User: Among the residues this nanobody touches on an acylphosphatase from Alphaproteobacteria, there is a single tryptophan, in a strand beside an arginine-rich helix. What holds the binder there?

Target: MEYFSGRLGLGGASERAAEIRFEGVLGPSFVDFVMARATRLGLKGWIQDIGPSVLVLVEGPEALVDSFEITCSLGPIASRVDSWVRSDRSPGLNTVGFERRH
Starting nanobody: QVQLQESGGGLVQAGGSLRLSCAASGNTSSIYAMGWYRQAPGKEREFVASIRSNGITRYADSVKGRFTISRDNAKNTVYLQMNSLKPEDTAVYYCAVAALDEDDPLLFDQYWGQGTQVTVSS

In silico complex, binder last:
């Protein structure tokens, strides 16, 4: 029950884009986890392991982007997210779904 | 599904203490992490603290040293001990749970409480 809106035509479902940089003990399992979550939520964007950080750019409905940030901050059992920083960006990504960049 | 019941909010003077509790029920065998977020009027919801099933805790910088998160695994209950409360801590506090998805171990299902009001008067 991640997201309910009681009103039609709400600005609360407006598109948001965010850059999120994760620090910690991350690795391939973290990248796979983020990819799976973004795909499940239908979000656009990309993830790139830029060691020592992992950089994510994500776009979608505000509630889903917020949920995505929260879930990724926990990370899978094999990783430990020590910190993360979100910076809002202008929407308008042209990716097809959510991609991994190398 | 997981249902969450929060308790422990209220009105307290600055410098005081409160203890929040959040009990999880339902399909709790796959709970991976429990934690707390808060939202003050006119502000975005912000992370407060979390505890993972392996015991790793995390705190927002604004609460480190004042708040302590703990979990009773047998009861699937998370606690937030809030000491040295400040007016800036005034917010609705939401319990959050992440549970491993039964069909995809790379995903979490995310559950939220209804929130409990904490008001710190000066």
């Amino acid at each position: 029950m991640e997201y309910f809106s009681g009103r039609l035509g709400l600005g609360g479902a407006s598109e948001r884009a965010a850059e999120i940089r994760f620090e910690g003990v991350l690795g391939p399992s973290f990248v796979d986890f983020v990819m799976a979550r973004a795909t499940r939520l239908g979000l656009k964007g990309w993830i790139q392991d830029i060691g020592p950080s992992v950089l994510v750019l994500v776009e979608g409905p505000e509630a889903l982007v917020d949920s995505f940030e929260i879930t990724c901050s926990l990370g899978p059992i094999a990783s430990r997210v020590d910190s993360w920083v979100r910076s809002d960006r202008s929407p308008g990504l042209n990716t097809v779904g959510f991609e991994r960049r190398h | 599904q997981v249902q969450l019941q929060e308790s422990g909010g209220g009105l307290v003077q600055a410098g005081g203490s409160l203890r929040l509790s959040c009990a999880a029920s339902g399909n709790t065998s796959s709970i991976y992490a429990m934690g707390w977020y808060r939202q003050a009027p006119g502000k975005e919801r912000e992370f407060v603290a979390s505890i993972r099933s392996n015991g790793i805790t995390r705190y927002a910088d604004s609460v480190k040293g004042r708040f302590t998160i703990s979990r009773d695994n047998a009861k699937n209950t998370v606690y937030l001990q809030m000491n040295s409360l400040k007016p800036e801590d005034t917010a609705v506090y939401y319990c959050a749970v992440a549970a491993l998805d039964e069909d995809d171990p790379l995903l979490f299902d995310q559950y939220w409480g209804q929130g409990t009001q904490v008001t710190v008067s000066s």

Advisor: That tryptophan is target W84, and the binder's F47 and R58 both pack on it. Binder Y32, in CDR1, covers target L74 and I77, while CDR3 leucines L106 and L107 lie along target A36, R37 and R40. Everything here is computed: model-built interfaces were scored to predict binding, and nothing was measured, so real binding is unknown. Numbering runs sequentially along each chain.

User: Start in CDR3 with Q110K. Q110 hydrogen-bonds to target S67 and T71 and packs on I70. Would Q110K be a step backward for this binder?

Advisor: Yes, predicted binding worsens by a wide margin, and the starting design remains the current lead. The model can't place K110 with confidence. Perhaps adding a positive charge to a site already rich in arginine costs something in this setting.

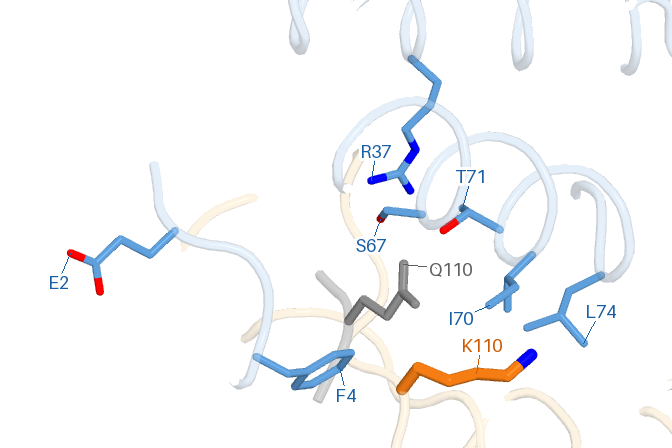
Q110K with the old side chain in gray, the new one in orange, and target residues including S67, I70 and T71 in blue. Here and below, any dashes link polar atoms that lie close in one sampled model; the text goes by what most predictions agree on, which may be fewer bonds.

User: Now Y32W, in CDR1. Y32 packs on target L74 and I77, and its side chain hydrogen-bonds to the backbone of G75 and I77. True or false: Y32W strengthens predicted binding to the target.

Advisor: False; it is predicted to get much weaker, so the current lead stands. No reliable position emerges for W32. Tryptophan keeps an aromatic surface but is bulkier and lacks tyrosine's hydroxyl, which may be why it fails to substitute.

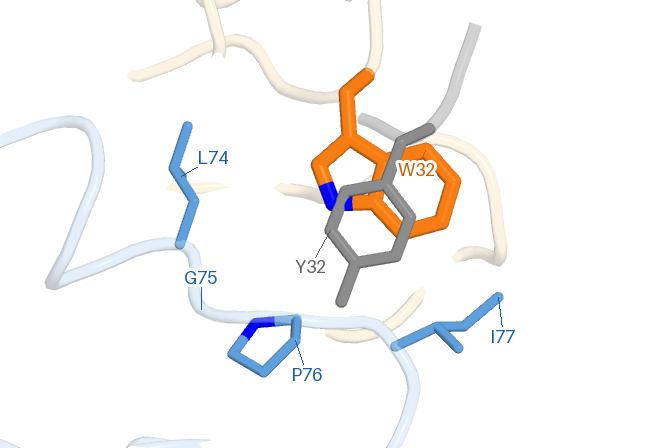
Y32W beside target L74, G75, P76 and I77.

User: Next, a double mutation: S53I in CDR2 with F108I in CDR3. S53 makes only slight contact with target I77, while F108 packs on F33, T71 and L74. Is this variant predicted to be better, worse, or the same as the current lead?

Advisor: Worse, plainly though not drastically, and the lead is kept. Neither isoleucine gets a trustworthy placement. Losing the aromatic ring at 108 may hurt, but the two mutations came together, so neither can be blamed alone.

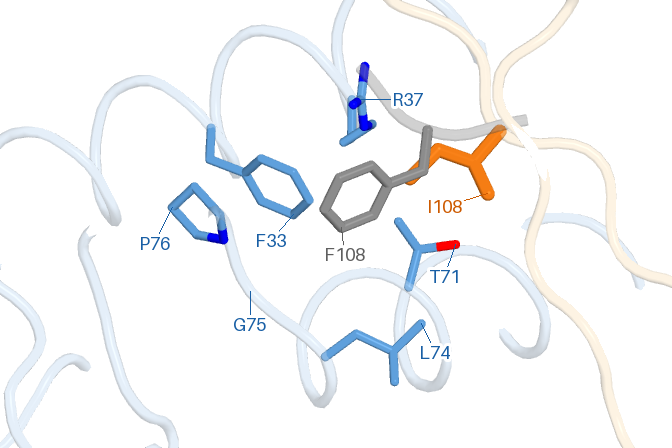
F108I near target F33, T71 and L74.

User: Back to CDR2 for N54D. N54 packs on target I77. True or false: N54D makes the binder a weaker binder, by prediction.

Advisor: False, it becomes a much stronger one in the predictions, and D54 joins the current lead. Yet D54 packs on I77 just as N54 did, so the contacts don't explain the gain. A negative charge may simply suit a target surface this rich in arginine.

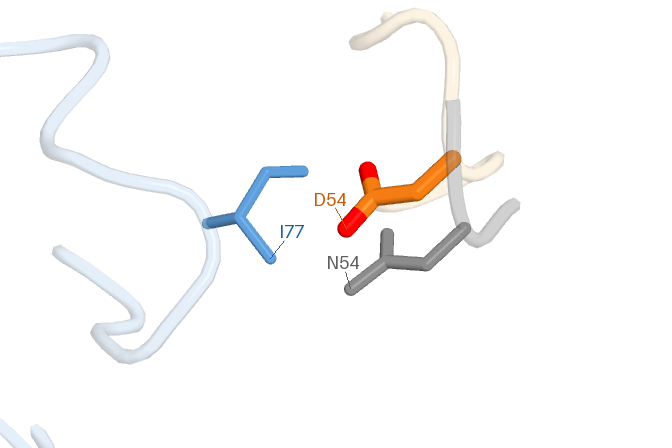
N54D against target I77.

User: With D54 in place, try Q110K again. Q110 now hydrogen-bonds to both the side chain and backbone of target S67, and packs on S67 and I70. Does Q110K make this a weaker predicted binder?

Advisor: Yes, far weaker, and the lead keeps Q110. Once more the model is unsure where K110 belongs. The added positive charge remains a possible reason, and D54 elsewhere in the binder doesn't rescue it.

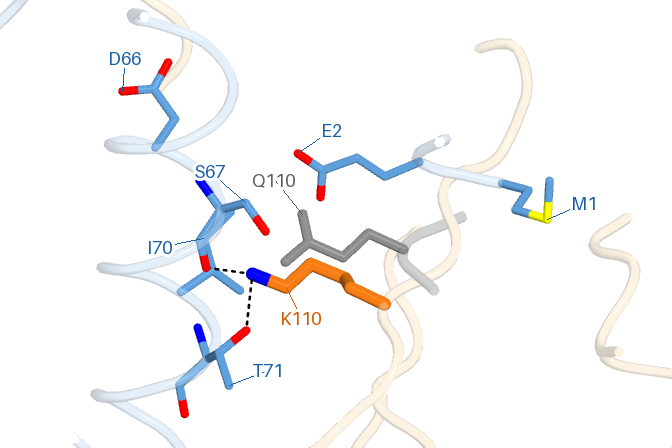
Q110K near target S67, I70 and T71.

User: What about D54Y? D54 packs on target I77. Does this mutation reduce predicted binding?

Advisor: Yes, it reduces it sharply, so D54 stays. Y54 has no dependable pose. Tyrosine brings bulk and removes the negative charge, and either could matter here.

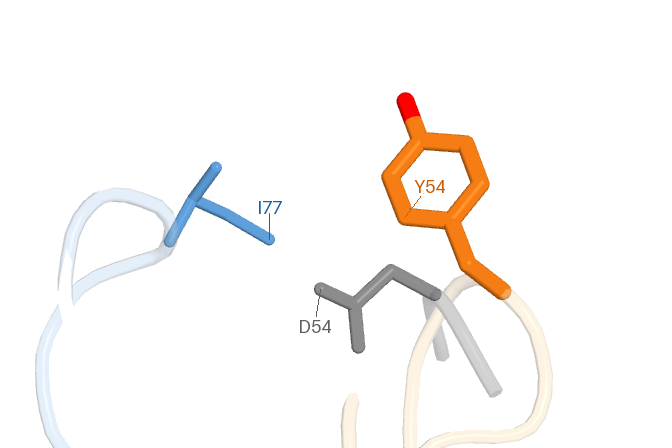
D54Y by target I77, with the variant laid onto the earlier design's pose.

User: Now two together, Y32Q and D104P. Y32 holds target L74 and I77 and the backbone of G75 and I77; D104, in CDR3, packs on target R40 and forms a salt bridge with it. Would the pair be a step backward?

Advisor: Yes, predicted binding worsens greatly, and the current lead is unchanged. Neither new residue is placed with confidence. Q32 has no aromatic ring and P104 has no charge to offer R40, so either loss could contribute.

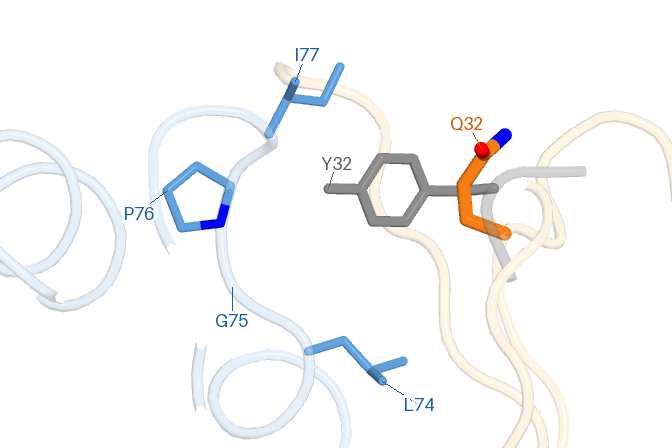
Y32Q near target L74, G75, P76 and I77.

User: Another CDR3 pair: L106G with F108Y. L106 packs on target A36 and its backbone hydrogen-bonds to R37; F108 packs on T71 and L74. True or false: this pair strengthens predicted binding.

Advisor: False; binding is predicted to be much weaker, and the lead holds. The pose shifts. G106 just grazes target F33, while Y108 packs on F33 and hydrogen-bonds to R37 through its backbone. D101 gains a salt bridge with R40, but D54 loses I77 and Y32 loses L74. Glycine's missing side chain may loosen the packing, though the pair can't be separated.

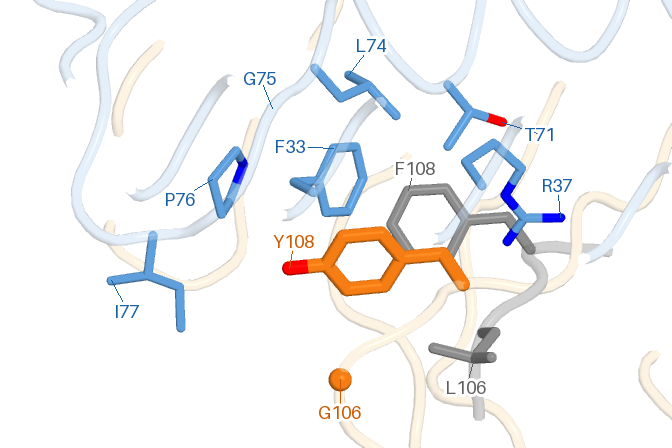
L106G and F108Y among target F33, R37, T71 and L74.

User: Consider I56W, in CDR2, along with Q110K. I56 packs on target R80; Q110 hydrogen-bonds to S67's side chain and backbone and packs on S67 and I70. Is this variant predicted to be better, worse, or the same as the current lead?

Advisor: Better, by a plain margin, and both mutations enter the lead. In a shifted pose, W56 packs on R80 and V81, and K110 hydrogen-bonds to S67 and T71 while packing on S67 and I70. R58 gives up V81, and R52 sits near the like-charged R80. The broad aromatic surface of W56 probably suits R80. Since Q110K alone did badly, the partner or the new pose seems to matter, but I56W wasn't tested by itself.

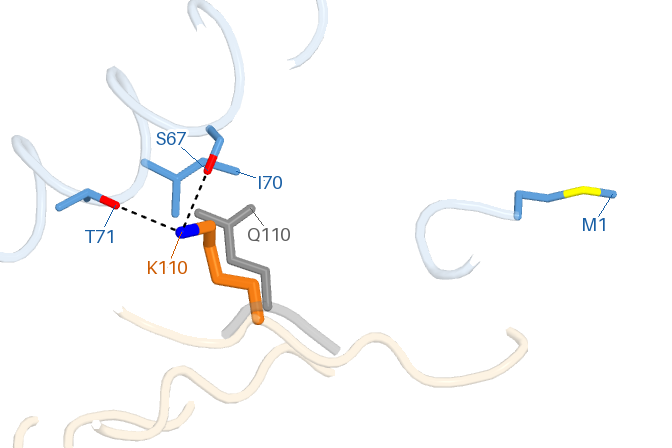
Q110K near target S67, I70 and T71.

User: Then D104Q. D104 packs on target R40 and makes a salt bridge with it. True or false: D104Q makes the binder a weaker predicted binder.

Advisor: True, it becomes much weaker, so D104 stays. Q104 still packs on R40, but the pose moves, and K110's hydrogen bonds to S67 and T71 disappear, as does L106's backbone bond to R37. Neutral glutamine can't form the salt bridge, a likely part of the loss.

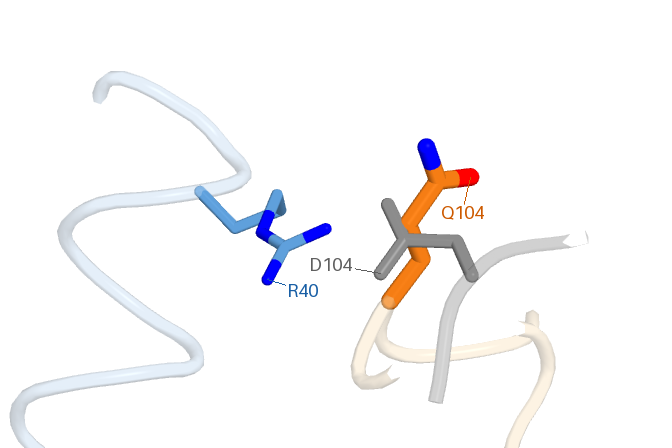
D104Q facing target R40.

User: Y32K next. Y32 still packs on target L74 and I77 and hydrogen-bonds to the backbone of G75 and I77. Does the mutation make this a weaker predicted binder?

Advisor: Yes, a far weaker one, and Y32 is retained. The model finds no convincing position for K32. Lysine swaps an aromatic ring for a flexible charged chain, a probable mismatch with apolar L74 and I77.

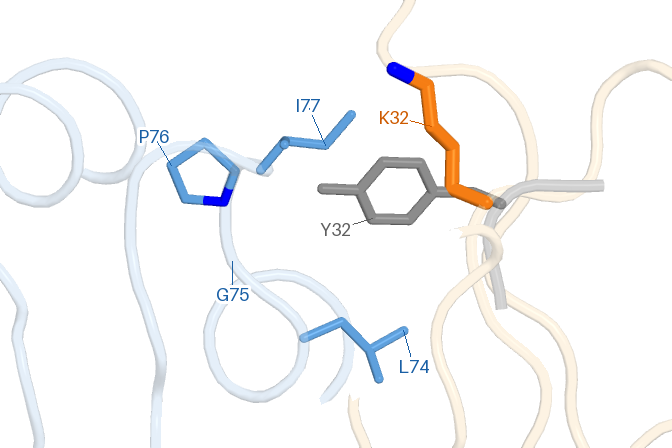
Y32K near target L74, G75, P76 and I77.

User: S53W, on its own this time. S53 has little more than a passing contact with target I77. Does S53W reduce predicted binding?

Advisor: Yes, it reduces it plainly, and S53 is kept. W53 does pack on I77, so the contacts don't explain the loss. Its bulk may carry a cost they don't show.

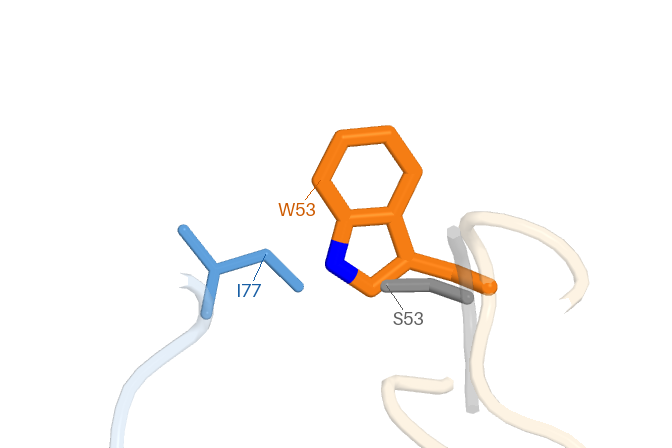
S53W beside target I77.

User: Now S53L with W56E. S53 lies near target I77 with little contact, and W56 packs on R80 and V81. Would this pair be a step backward?

Advisor: Yes, predicted binding drops heavily, and the current lead is untouched. Neither L53 nor E56 settles into a credible pose. Glutamate might seem a natural match for R80, but it lacks tryptophan's aromatic surface. That may matter, though S53L shares the result.

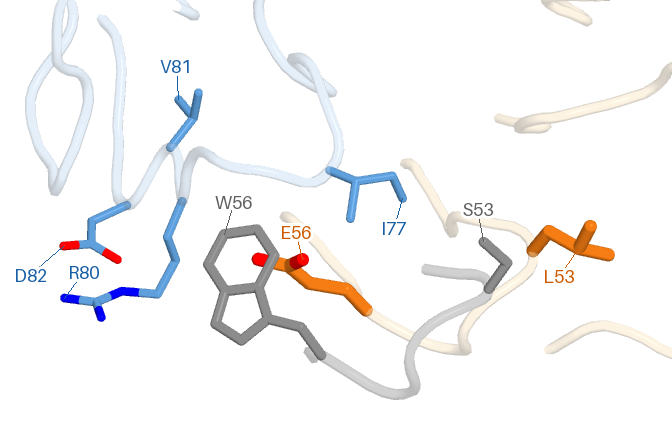
S53L and W56E near target I77, R80, V81 and D82.

User: Y32F is the smallest change yet at that position, removing just the hydroxyl from a residue that packs on target L74 and I77 and hydrogen-bonds to the backbone of G75 and I77. True or false: it strengthens predicted binding.

Advisor: False; predicted binding becomes much weaker, and Y32 remains. F32 packs on I77 but loses L74 and both hydrogen bonds. R52 also loses its bond to the P76 backbone, L106 loses its contacts with R37 and R40, and K110 ends up near like-charged R37. Phenylalanine can't replace the hydroxyl's hydrogen bonds, which probably explains part of the drop.

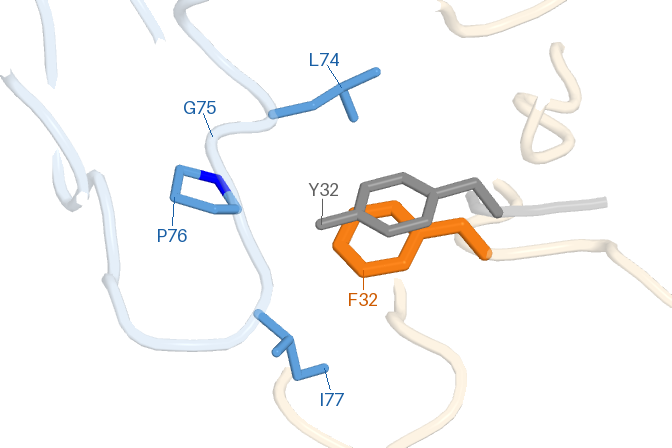
Y32F near target L74, G75, P76 and I77.

User: Two neighbors in CDR3: D104N and P105L. D104 packs on target R40 and forms a salt bridge with it; P105 only brushes R37. Is this variant predicted to be better, worse, or the same as the current lead?

Advisor: Worse, by a large margin, so the lead keeps both residues. The pose shifts, N104 has no lasting contact with the target, and L105 packs on R40 where L106 no longer does. The lost negative charge is a likely factor, but P105L may contribute too.

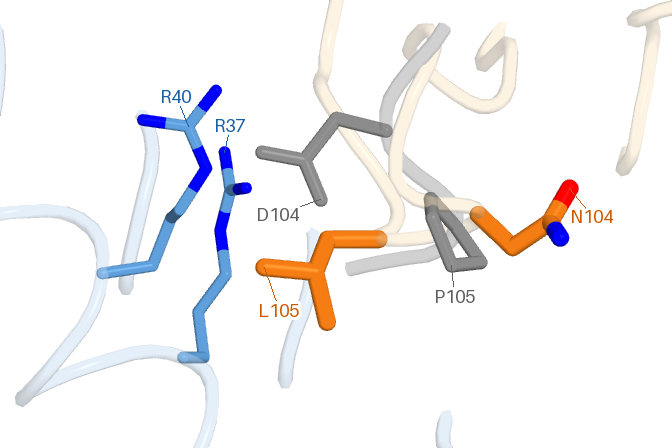
D104N and P105L near target R37 and R40.

User: In CDR2, R58Y. R58 hydrogen-bonds to the backbone of target S73 and V81 and packs on D82 and W84. True or false: R58Y makes the binder a weaker predicted binder.

Advisor: True, much weaker, and R58 stays for now. Y58 can't be positioned with confidence. Tyrosine is rigid and bulky, and may not fit where a flexible polar chain did.

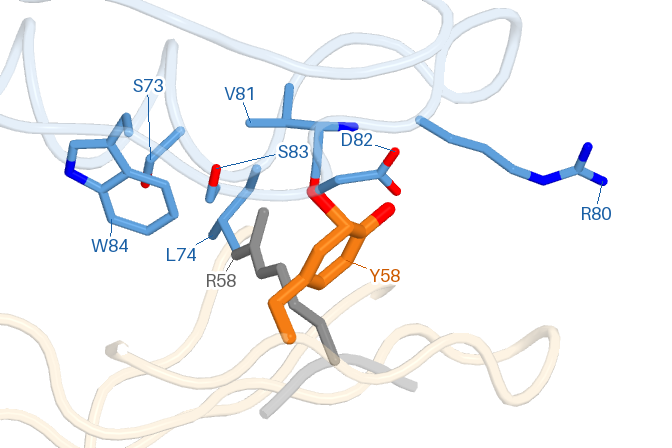
R58Y near target S73, V81, D82 and W84.

User: Y32R, then. Y32 packs on target L74 and I77 and hydrogen-bonds to the backbone of G75 and I77. Does arginine make this a weaker predicted binder?

Advisor: Yes, far weaker, and the current lead is unchanged. R32 has no trustworthy pose. Arginine can hydrogen-bond, but it replaces tyrosine's aromatic ring with a positive charge, which probably suits this patch poorly.

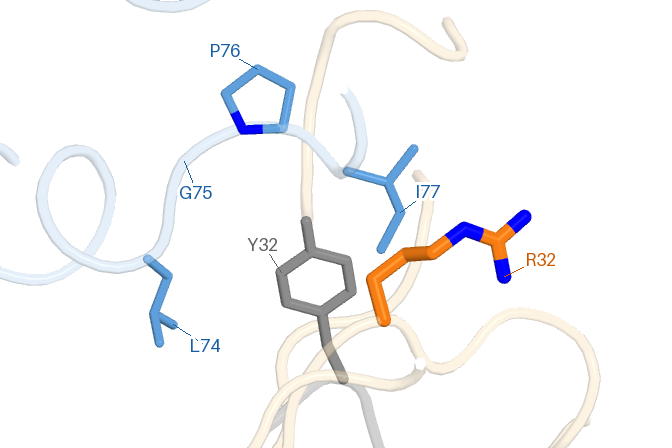
Y32R near target L74, G75, P76 and I77.

User: D104E keeps the charge, and it comes with F108W. D104 packs on and salt-bridges target R40; F108 packs on F33, T71 and L74. Does the pair reduce predicted binding?

Advisor: Yes, it reduces it severely, and the lead stands. E104 keeps both the packing and the salt bridge with R40, but W108 packs only on F33. L106 loses R37 and R40, and K110 loses its hydrogen bond to S67. Tryptophan's size may disturb the fit, though the longer acid at 104 can't be cleared.

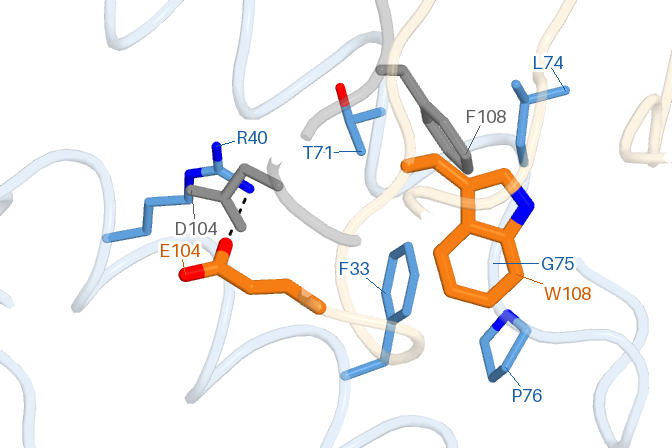
D104E and F108W near target F33, R40, T71 and L74.

User: Next, R58N with F108L. R58 hydrogen-bonds to the backbone of target S73 and V81 and packs on D82 and W84; F108 packs on F33, T71 and L74. Would this pair be a step backward?

Advisor: No, a step forward: predicted binding improves plainly, and both mutations join the lead. N58 still hydrogen-bonds to the V81 backbone and packs on D82, while L108 packs on T71. Y32 loses its bond to the I77 backbone. With fewer contacts overall, the listed interactions don't explain the gain, and the credit can't be divided.

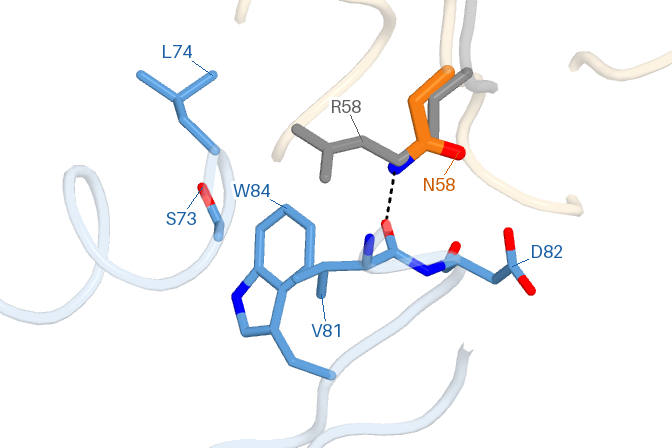
R58N near target S73, L74, V81, D82 and W84.

User: Where does that leave the lead, and what does this target want from a binder?

Advisor: This last lead is the best overall, predicted to bind far better than the start. It carries N54D, I56W, R58N, F108L and Q110K.

Final nanobody: QVQLQESGGGLVQAGGSLRLSCAASGNTSSIYAMGWYRQAPGKEREFVASIRSDGWTNYADSVKGRFTISRDNAKNTVYLQMNSLKPEDTAVYYCAVAALDEDDPLLLDKYWGQGTQVTVSS

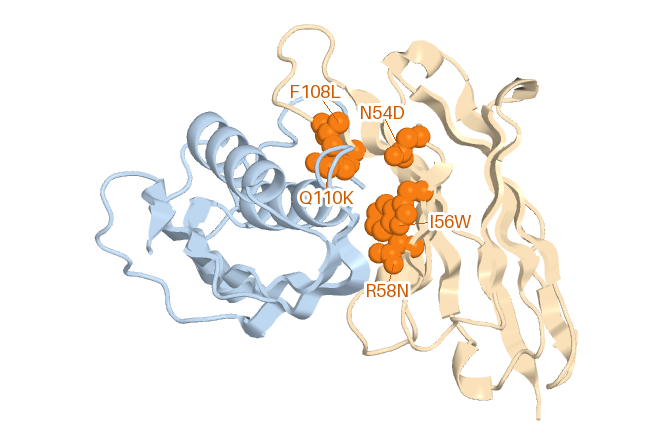
The whole final complex, with the target in pale blue, the binder in pale orange, and the side chains that differ from the start as orange spheres.

The predictions favor tyrosine at binder position 32, with both its ring and its hydroxyl, against target L74, G75 and I77. F, W, K and R each fail there alone, and Q fails in a pair. At 104 they favor an acid facing R40: neutral Q loses heavily by itself, while E keeps the salt bridge but falls in a pair with F108W.

In CDR2, aspartate at 54 beats both asparagine and tyrosine by a wide margin, for reasons the contacts don't show. A broad aromatic at 56 appears to suit R80, though W56 arrived with K110. Position 53 is best left as small serine, since W loses alone and I and L lose in pairs. At 58, a polar side chain that reaches the V81 backbone looks suitable, and tyrosine does not. R52, never varied, hydrogen-bonds to the backbone of L74, P76, I77 and S79 in the final model, so it is worth preserving.

In CDR3, leucines at 106 and 107 cover the arginine-bearing helix; L106G lost, but only in a pair, and 107 was not tested. Leucine at 108 is in the best design, while I, Y and W all appeared in losing pairs, so that preference is tentative. Lysine at 110 hydrogen-bonds to S67 and T71 in the final model, but it failed twice without W56, so its value seems to depend on context. Above all, the predictions advise against giving up Y32 or the negative charges at 54 and 104.